Side-chain substitutions in a minibinder against a D-alanyl-D-alanine dipeptidase

The target is a D-alanyl-D-alanine dipeptidase from an Oscillospiraceae bacterium, and the binder is a 63-residue helical miniprotein. All structures and binding effects here are computational predictions, not measurements.

Target sequence: MADDKKVLDDGELVLVKDYVEEIITDLKYSTEDNFTLKVIYNYSDAYLRYGTVKKLKKAQEIFKKKGYRIKIWDAYRTVEAQRFMWEIYPDDDFVADPNIGFSNHNRGTAVDVTLVDEAGNELKMPTGFDDFEAVMNYDPEDEKNKERTENASMLNEIMTSCGFRRSTTEWWHFNDTDKYPVVEGFNSII

Starting design: QSLEKLMQFMEYMMREYQRIMERLEEVEENGGDEDEIDEIRDDMQNLQDFAQRFLIKFAIELN

Modelled complex:
């Protein structure tokens, strides 16, 4: 599949690894290594809108000069995967109706990321992925957290300079500032 | 404990929701810039997604 960025529409959903060579993927929902302990996705590689991938490539080029690589924990999430996730819980009355809303991941323009050094070791960050209690209790002013807060700030500054905006809730979550609709009818592109 | 975790979660959600609504009020008082309103929509969507995933995990842990 050619790396021909000039002829692709920005809204086309593409495989990230075809365009960003040094990026690492560790899709948490493609494995059991997530809060549900279940495999949620029927695909194992990250997808994003082409317009979003171009911005992520710019960010990776900047991180590379600093000796870091982006590691993707999540990217495009199908509406079907979102619904499956909501149906895992053992009591249907407890969890919100999956038909009410969509995640920004369903637009193919949200990415959950951390950073690794040249040896592949994750930088110290405020919390782990989907560590809900840690998120709710994190104190960025605590001196013990200085390194973690500085690393998350560096991630945010560089991603923002490349056309992303970070979630106010999750340090790892970034939305493309360009708007795209929810993706419908996704078939895994193998 | 489960009850304590749920109460902590509800308190957190109320604070975050209030912060988002206060920003919306400020933006609307300052002319209602459409780009800023879109950012607030994204913030609310992210908070809702966070809440749903927390509640799924909480339900799993109860059973």

Helix 2 of the binder supplies most of the interface. Its acidic stretch puts E39 and D43 against target R165, D42 against target K179 and D49 against target R77. Further along, binder F50, F54 and I56 cover a hydrophobic surface that includes target F35, W86, F132 and M136, while binder R53 pairs with target D130 and E170. Helix 1 lies alongside, with F9 and Y12 on target M136.

Each mutant is compared with the working design, the best one so far. Substitutions always refer to the binder.

1. Y12F is predicted to strengthen binding. The helix 1 ring stays on target M136 and now also reaches target T169. The tyrosine hydroxyl has no hydrogen-bond partner on the target, so a plain phenyl ring probably suits this spot better. Nearby shifts may contribute: binder D49 gains a hydrogen bond to target S103, although binder Q52 loses one to target W86. F12 joins the working design.

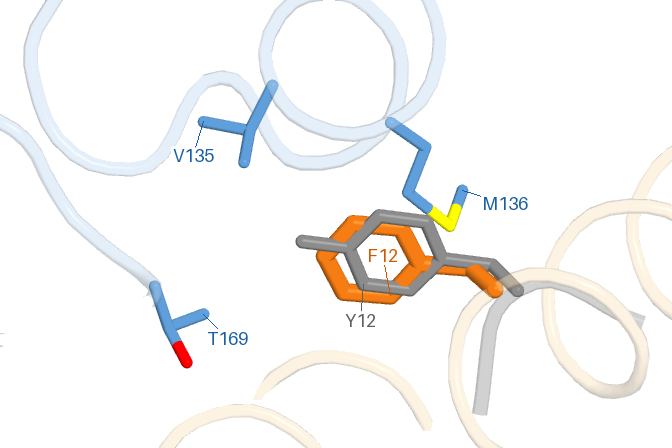
Y12F beside target V135, M136 and T169, with the old side chain gray, the new one orange and target residues blue. Dashes in these pictures mark polar contacts in a single prediction; some don't hold up in repeat predictions, and the text doesn't count them.

2. D43N/Q45I ranks about the same. On helix 2, N43 trades the salt bridge with target R165 for a hydrogen bond to the backbone of target T168. I45 still rests on target F102 but cannot keep the glutamine's hydrogen bond to that residue's backbone. Either the lost bonds matter little or the changes offset each other. Neither substitution is kept.

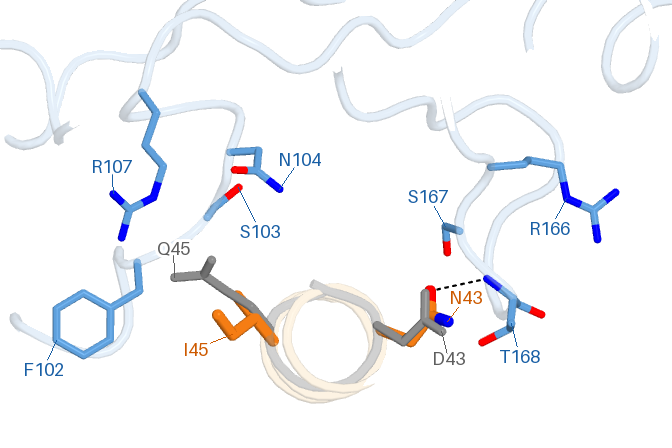
Q45I and D43N with target F102, S103, N104 and T168.

3. With D43L/K57V, predicted affinity falls sharply, and the pair is dropped. L43 retains contact with target T168 but gives up the R165 salt bridge, and V57 touches target F35 and F132, as the lysine does. Mutant 2 tolerates losing that bridge, so other causes seem likelier. Leucine may fit this polar patch badly, or the short, branched valine may cover the rings less well and strain the helix. The two effects cannot be separated.

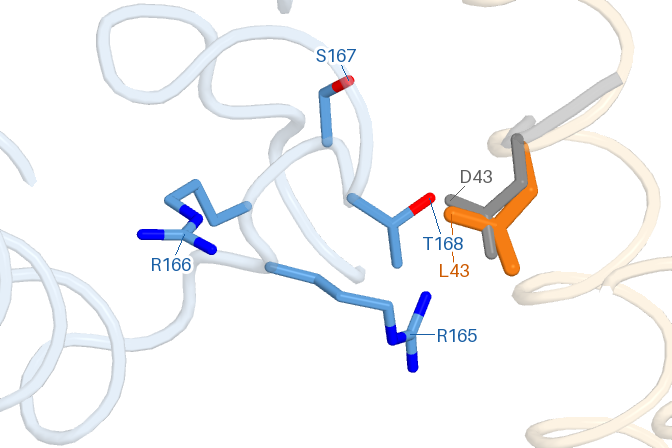
D43L near target R165, S167 and T168.

4. I40V/Q45I leaves predicted affinity essentially unchanged and is not kept. Position 40 on helix 2 has no lasting target contact with either side chain. I45 only grazes target I100, F102 and S103, again without the backbone hydrogen bond. Together with mutant 2, this suggests that the glutamine at 45 is dispensable.

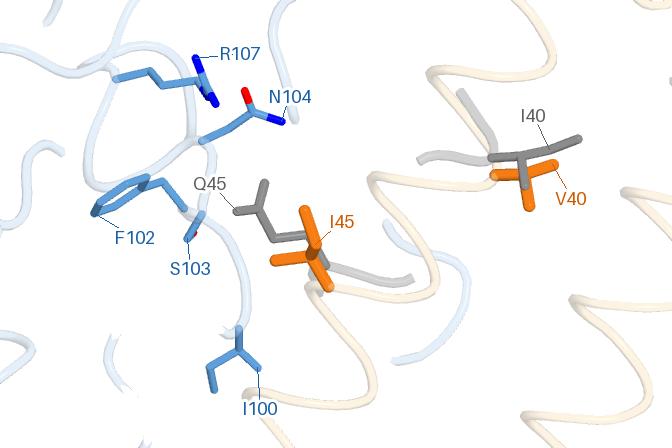
Q45I and I40V with target I100, F102, S103 and N104.

5. D49E is expected neither to help nor to hurt. The longer acid keeps the hydrogen bond to target S103 but loses the salt bridge with target R77 and the hydrogen bond to target Q82. The contacts do not explain why this costs so little. D49 stays.

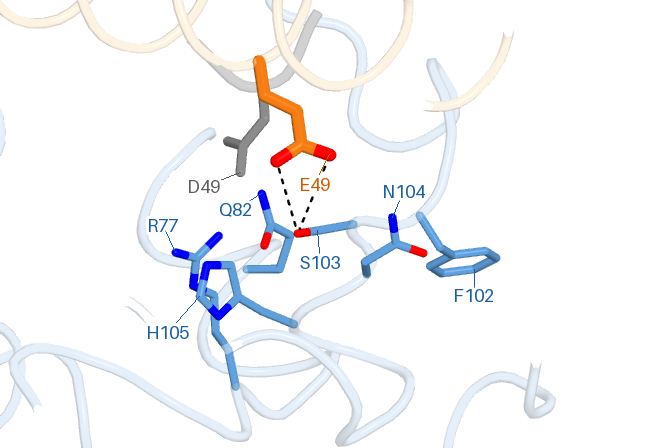
D49E among target R77, Q82 and S103.

6. D42N/I60D is predicted to destabilize the complex severely. N42 hydrogen-bonds to target N104 but lacks the charge to pair with target K179, which binder D38 takes over. At the far end of helix 2, D60 adds a hydrogen bond to target Y89, yet puts a carboxylate where isoleucine lies against the ring. Shedding water from that charge could be costly, though either substitution may be responsible. Both are discarded.

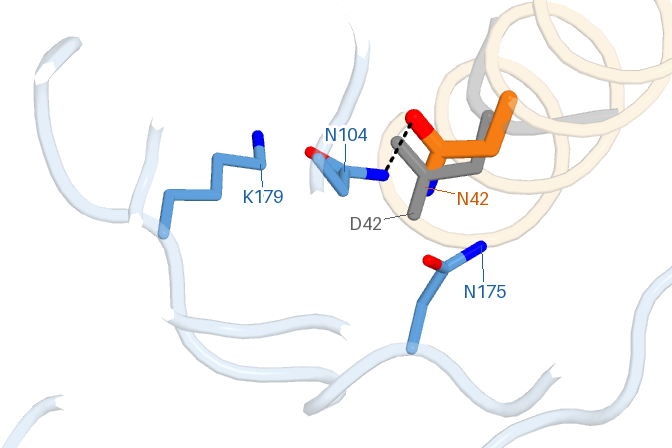
D42N near target N104, N175 and K179.

7. For D38E/L55T, the ranking hardly moves. E38 lies against target K179 just as the aspartate does. L55 only brushes target F94, whereas the smaller T55 settles against both F94 and target Y89. The added contact brings no net predicted benefit, so the pair is left out.

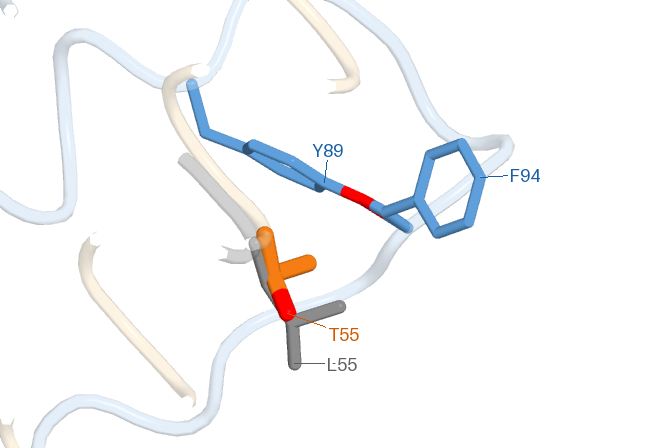
L55T beside target Y89 and F94.

8. E16H makes no appreciable difference to predicted binding. On helix 1, the glutamate skims target T168 and T169, while histidine sits more firmly on T169. Binder F50 meanwhile loses contact with target M136 and T169, so packing may simply be redistributed. The working design keeps E16.

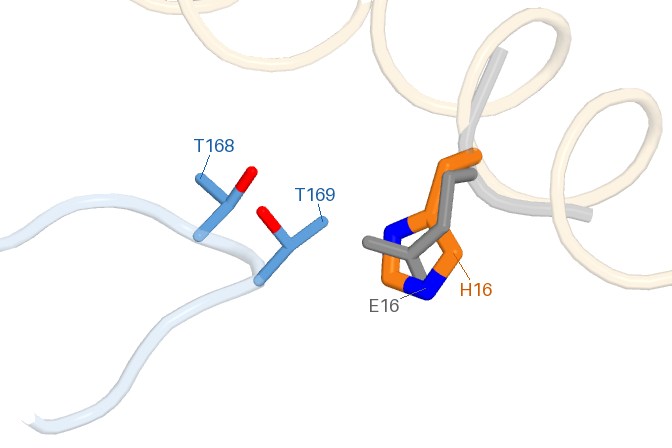
E16H next to target T168 and T169.

9. L47M ranks level with the working design and is not adopted. Both hydrophobic side chains make only glancing contact with target T169 from helix 2. Binder D43 swaps its salt bridge with target R165 for hydrogen bonding to target T168, another sign that this bridge is replaceable.

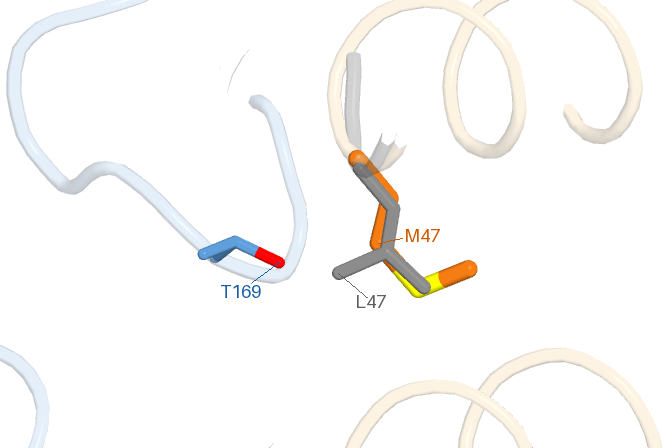
L47M near target T169.

10. Predicted affinity holds steady with E39Y. The tyrosine lies against target R165 and T177, giving up the glutamate's salt bridge. Binder E36 pairs with R165 instead, so a neighboring acid and the ring's packing may together compensate. E39 is retained.

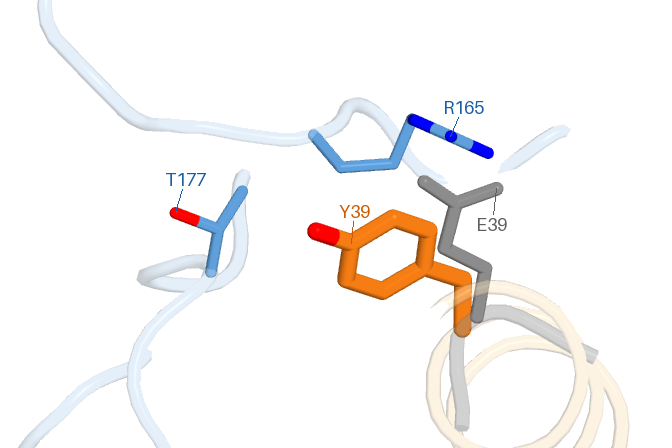
E39Y with target R165 and T177.

11. E16N is predicted neither to strengthen nor to weaken binding. The shorter, neutral asparagine scarcely reaches target T169. With an acid, an amide and histidine all ranking alike, position 16 appears permissive, and the substitution is not taken up.

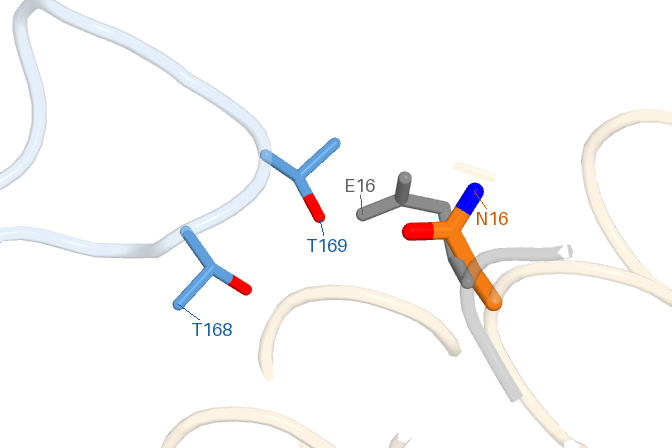
E16N near target T168 and T169.

12. E16H/N46D is predicted to stabilize the complex. H16 rests on target T169, as in mutant 8. In the middle of helix 2, N46 only packs against target S167 and H173, whereas D46 hydrogen-bonds to target N104, H173 and N175. A carboxylate is a strong acceptor, well suited to these amide and imidazole donors. Since E16H alone is neutral, N46D is the likely source of the gain, although it is not tested without H16. Both enter the working design.

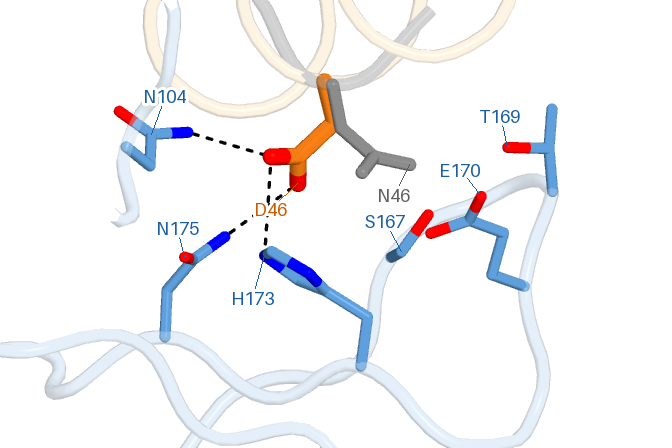
N46D among target N104, S167, H173 and N175.

13. K5R/L47P ranks far worse and is rejected. On helix 1, R5 preserves the lysine's salt bridge with target E133, and P47 remains at the fringe of target T168 and T169. These contacts say little about the drop. The likelier cause is proline, which lacks a backbone NH and could distort helix 2 right beside binder D46, but neither substitution is tested alone.

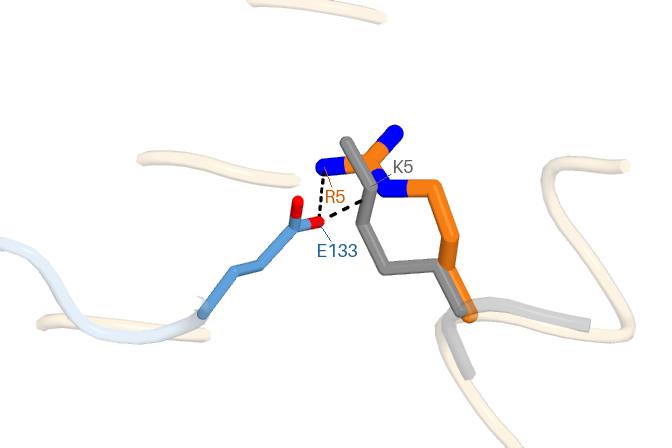
K5R facing target E133.

14. R41E/Q45T has no clear effect on predicted affinity. R41 on helix 2 has no stable target partner, while E41 forms a salt bridge with target K179. T45 keeps the packing on target F102, S103 and N104 without the backbone hydrogen bond. Binder D42 already pairs with K179, so another acid may add little. The pair is not carried forward.

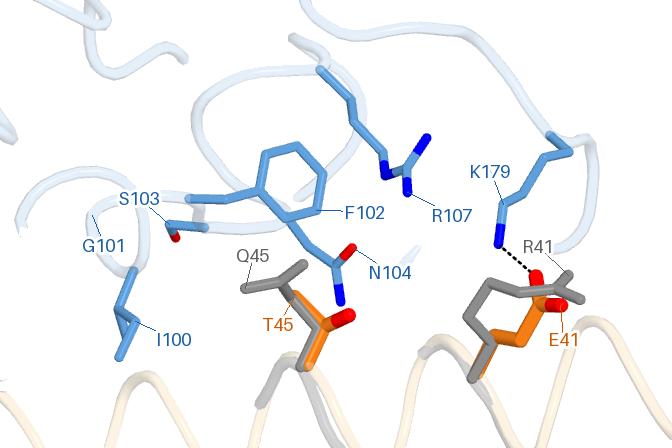
Q45T and R41E with target F102, S103, N104 and K179.

15. D49E, now alongside H16 and D46, again ranks about the same. This time the glutamate keeps both the salt bridge with target R77 and the hydrogen bond to target S103, and also touches target W86. Either acid seems acceptable, and D49 remains.

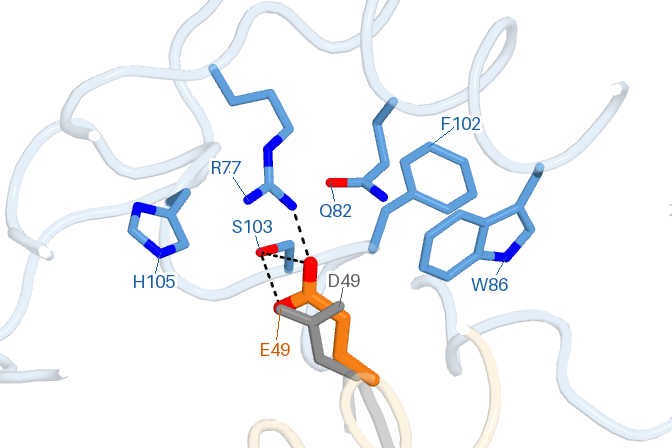
D49E among target R77, Q82, W86 and S103.

16. E22A is expected to leave binding as it is. Neither residue at this helix 1 position makes persistent contact with the target, so removing the charge plausibly changes little at the interface. E22 stays.

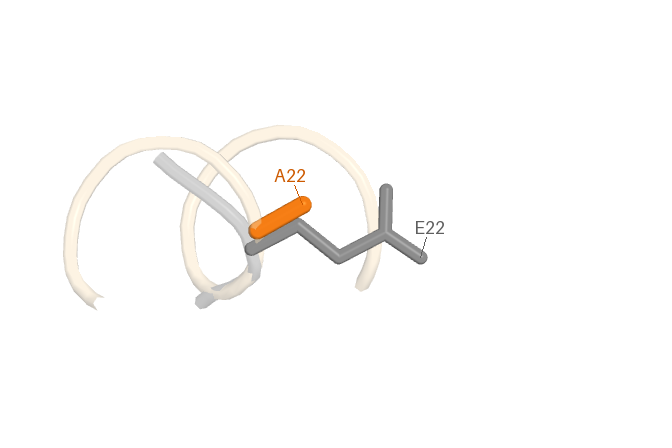
E22A, with no target residue close enough to be drawn.

The best design overall is mutant 12, which carries Y12F/E16H/N46D. It ranks better than the start, and its interface is predicted with confidence.

Final design: QSLEKLMQFMEFMMRHYQRIMERLEEVEENGGDEDEIDEIRDDMQDLQDFAQRFLIKFAIELN

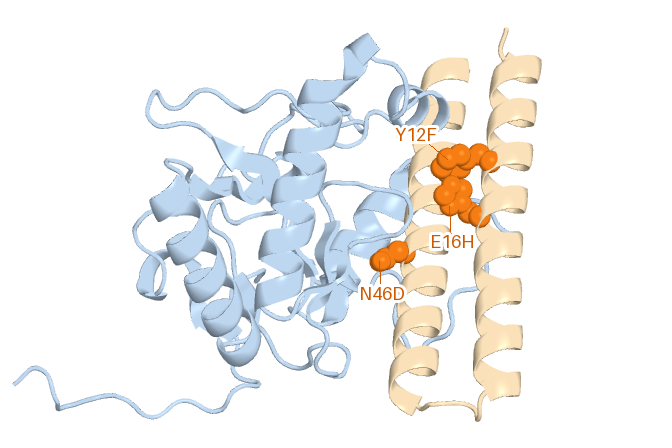
The whole final complex, with the target pale blue, the binder pale orange and the side chains that differ from the start as orange spheres.

For this target, the predictions favor phenylalanine over tyrosine at binder position 12, against target M136 and T169, and aspartate at 46, accepting hydrogen bonds from target N104, H173 and N175. Around these, binder F9, F50, F54 and I56 cover the hydrophobic surface, and binder R53 pairs with target D130 and E170. Those residues are never varied, so their importance is inferred from contacts alone.

The target's R77, R165 and K179 are met by binder acids, but individual salt bridges often appear replaceable, and an added one brings no clear predicted gain. Position 49 accepts either acid, and positions 16, 22, 38, 39, 40, 41, 45 and 55 tolerate the substitutions tried.

The predictions argue against D43L/K57V, D42N/I60D and K5R/L47P, each judged only as a pair. The cautious reading is to keep binder position 43 polar, 42 acidic, a long side chain at 57 over target F35 and F132, and a hydrophobic one at 60 against target Y89, and to avoid proline within helix 2.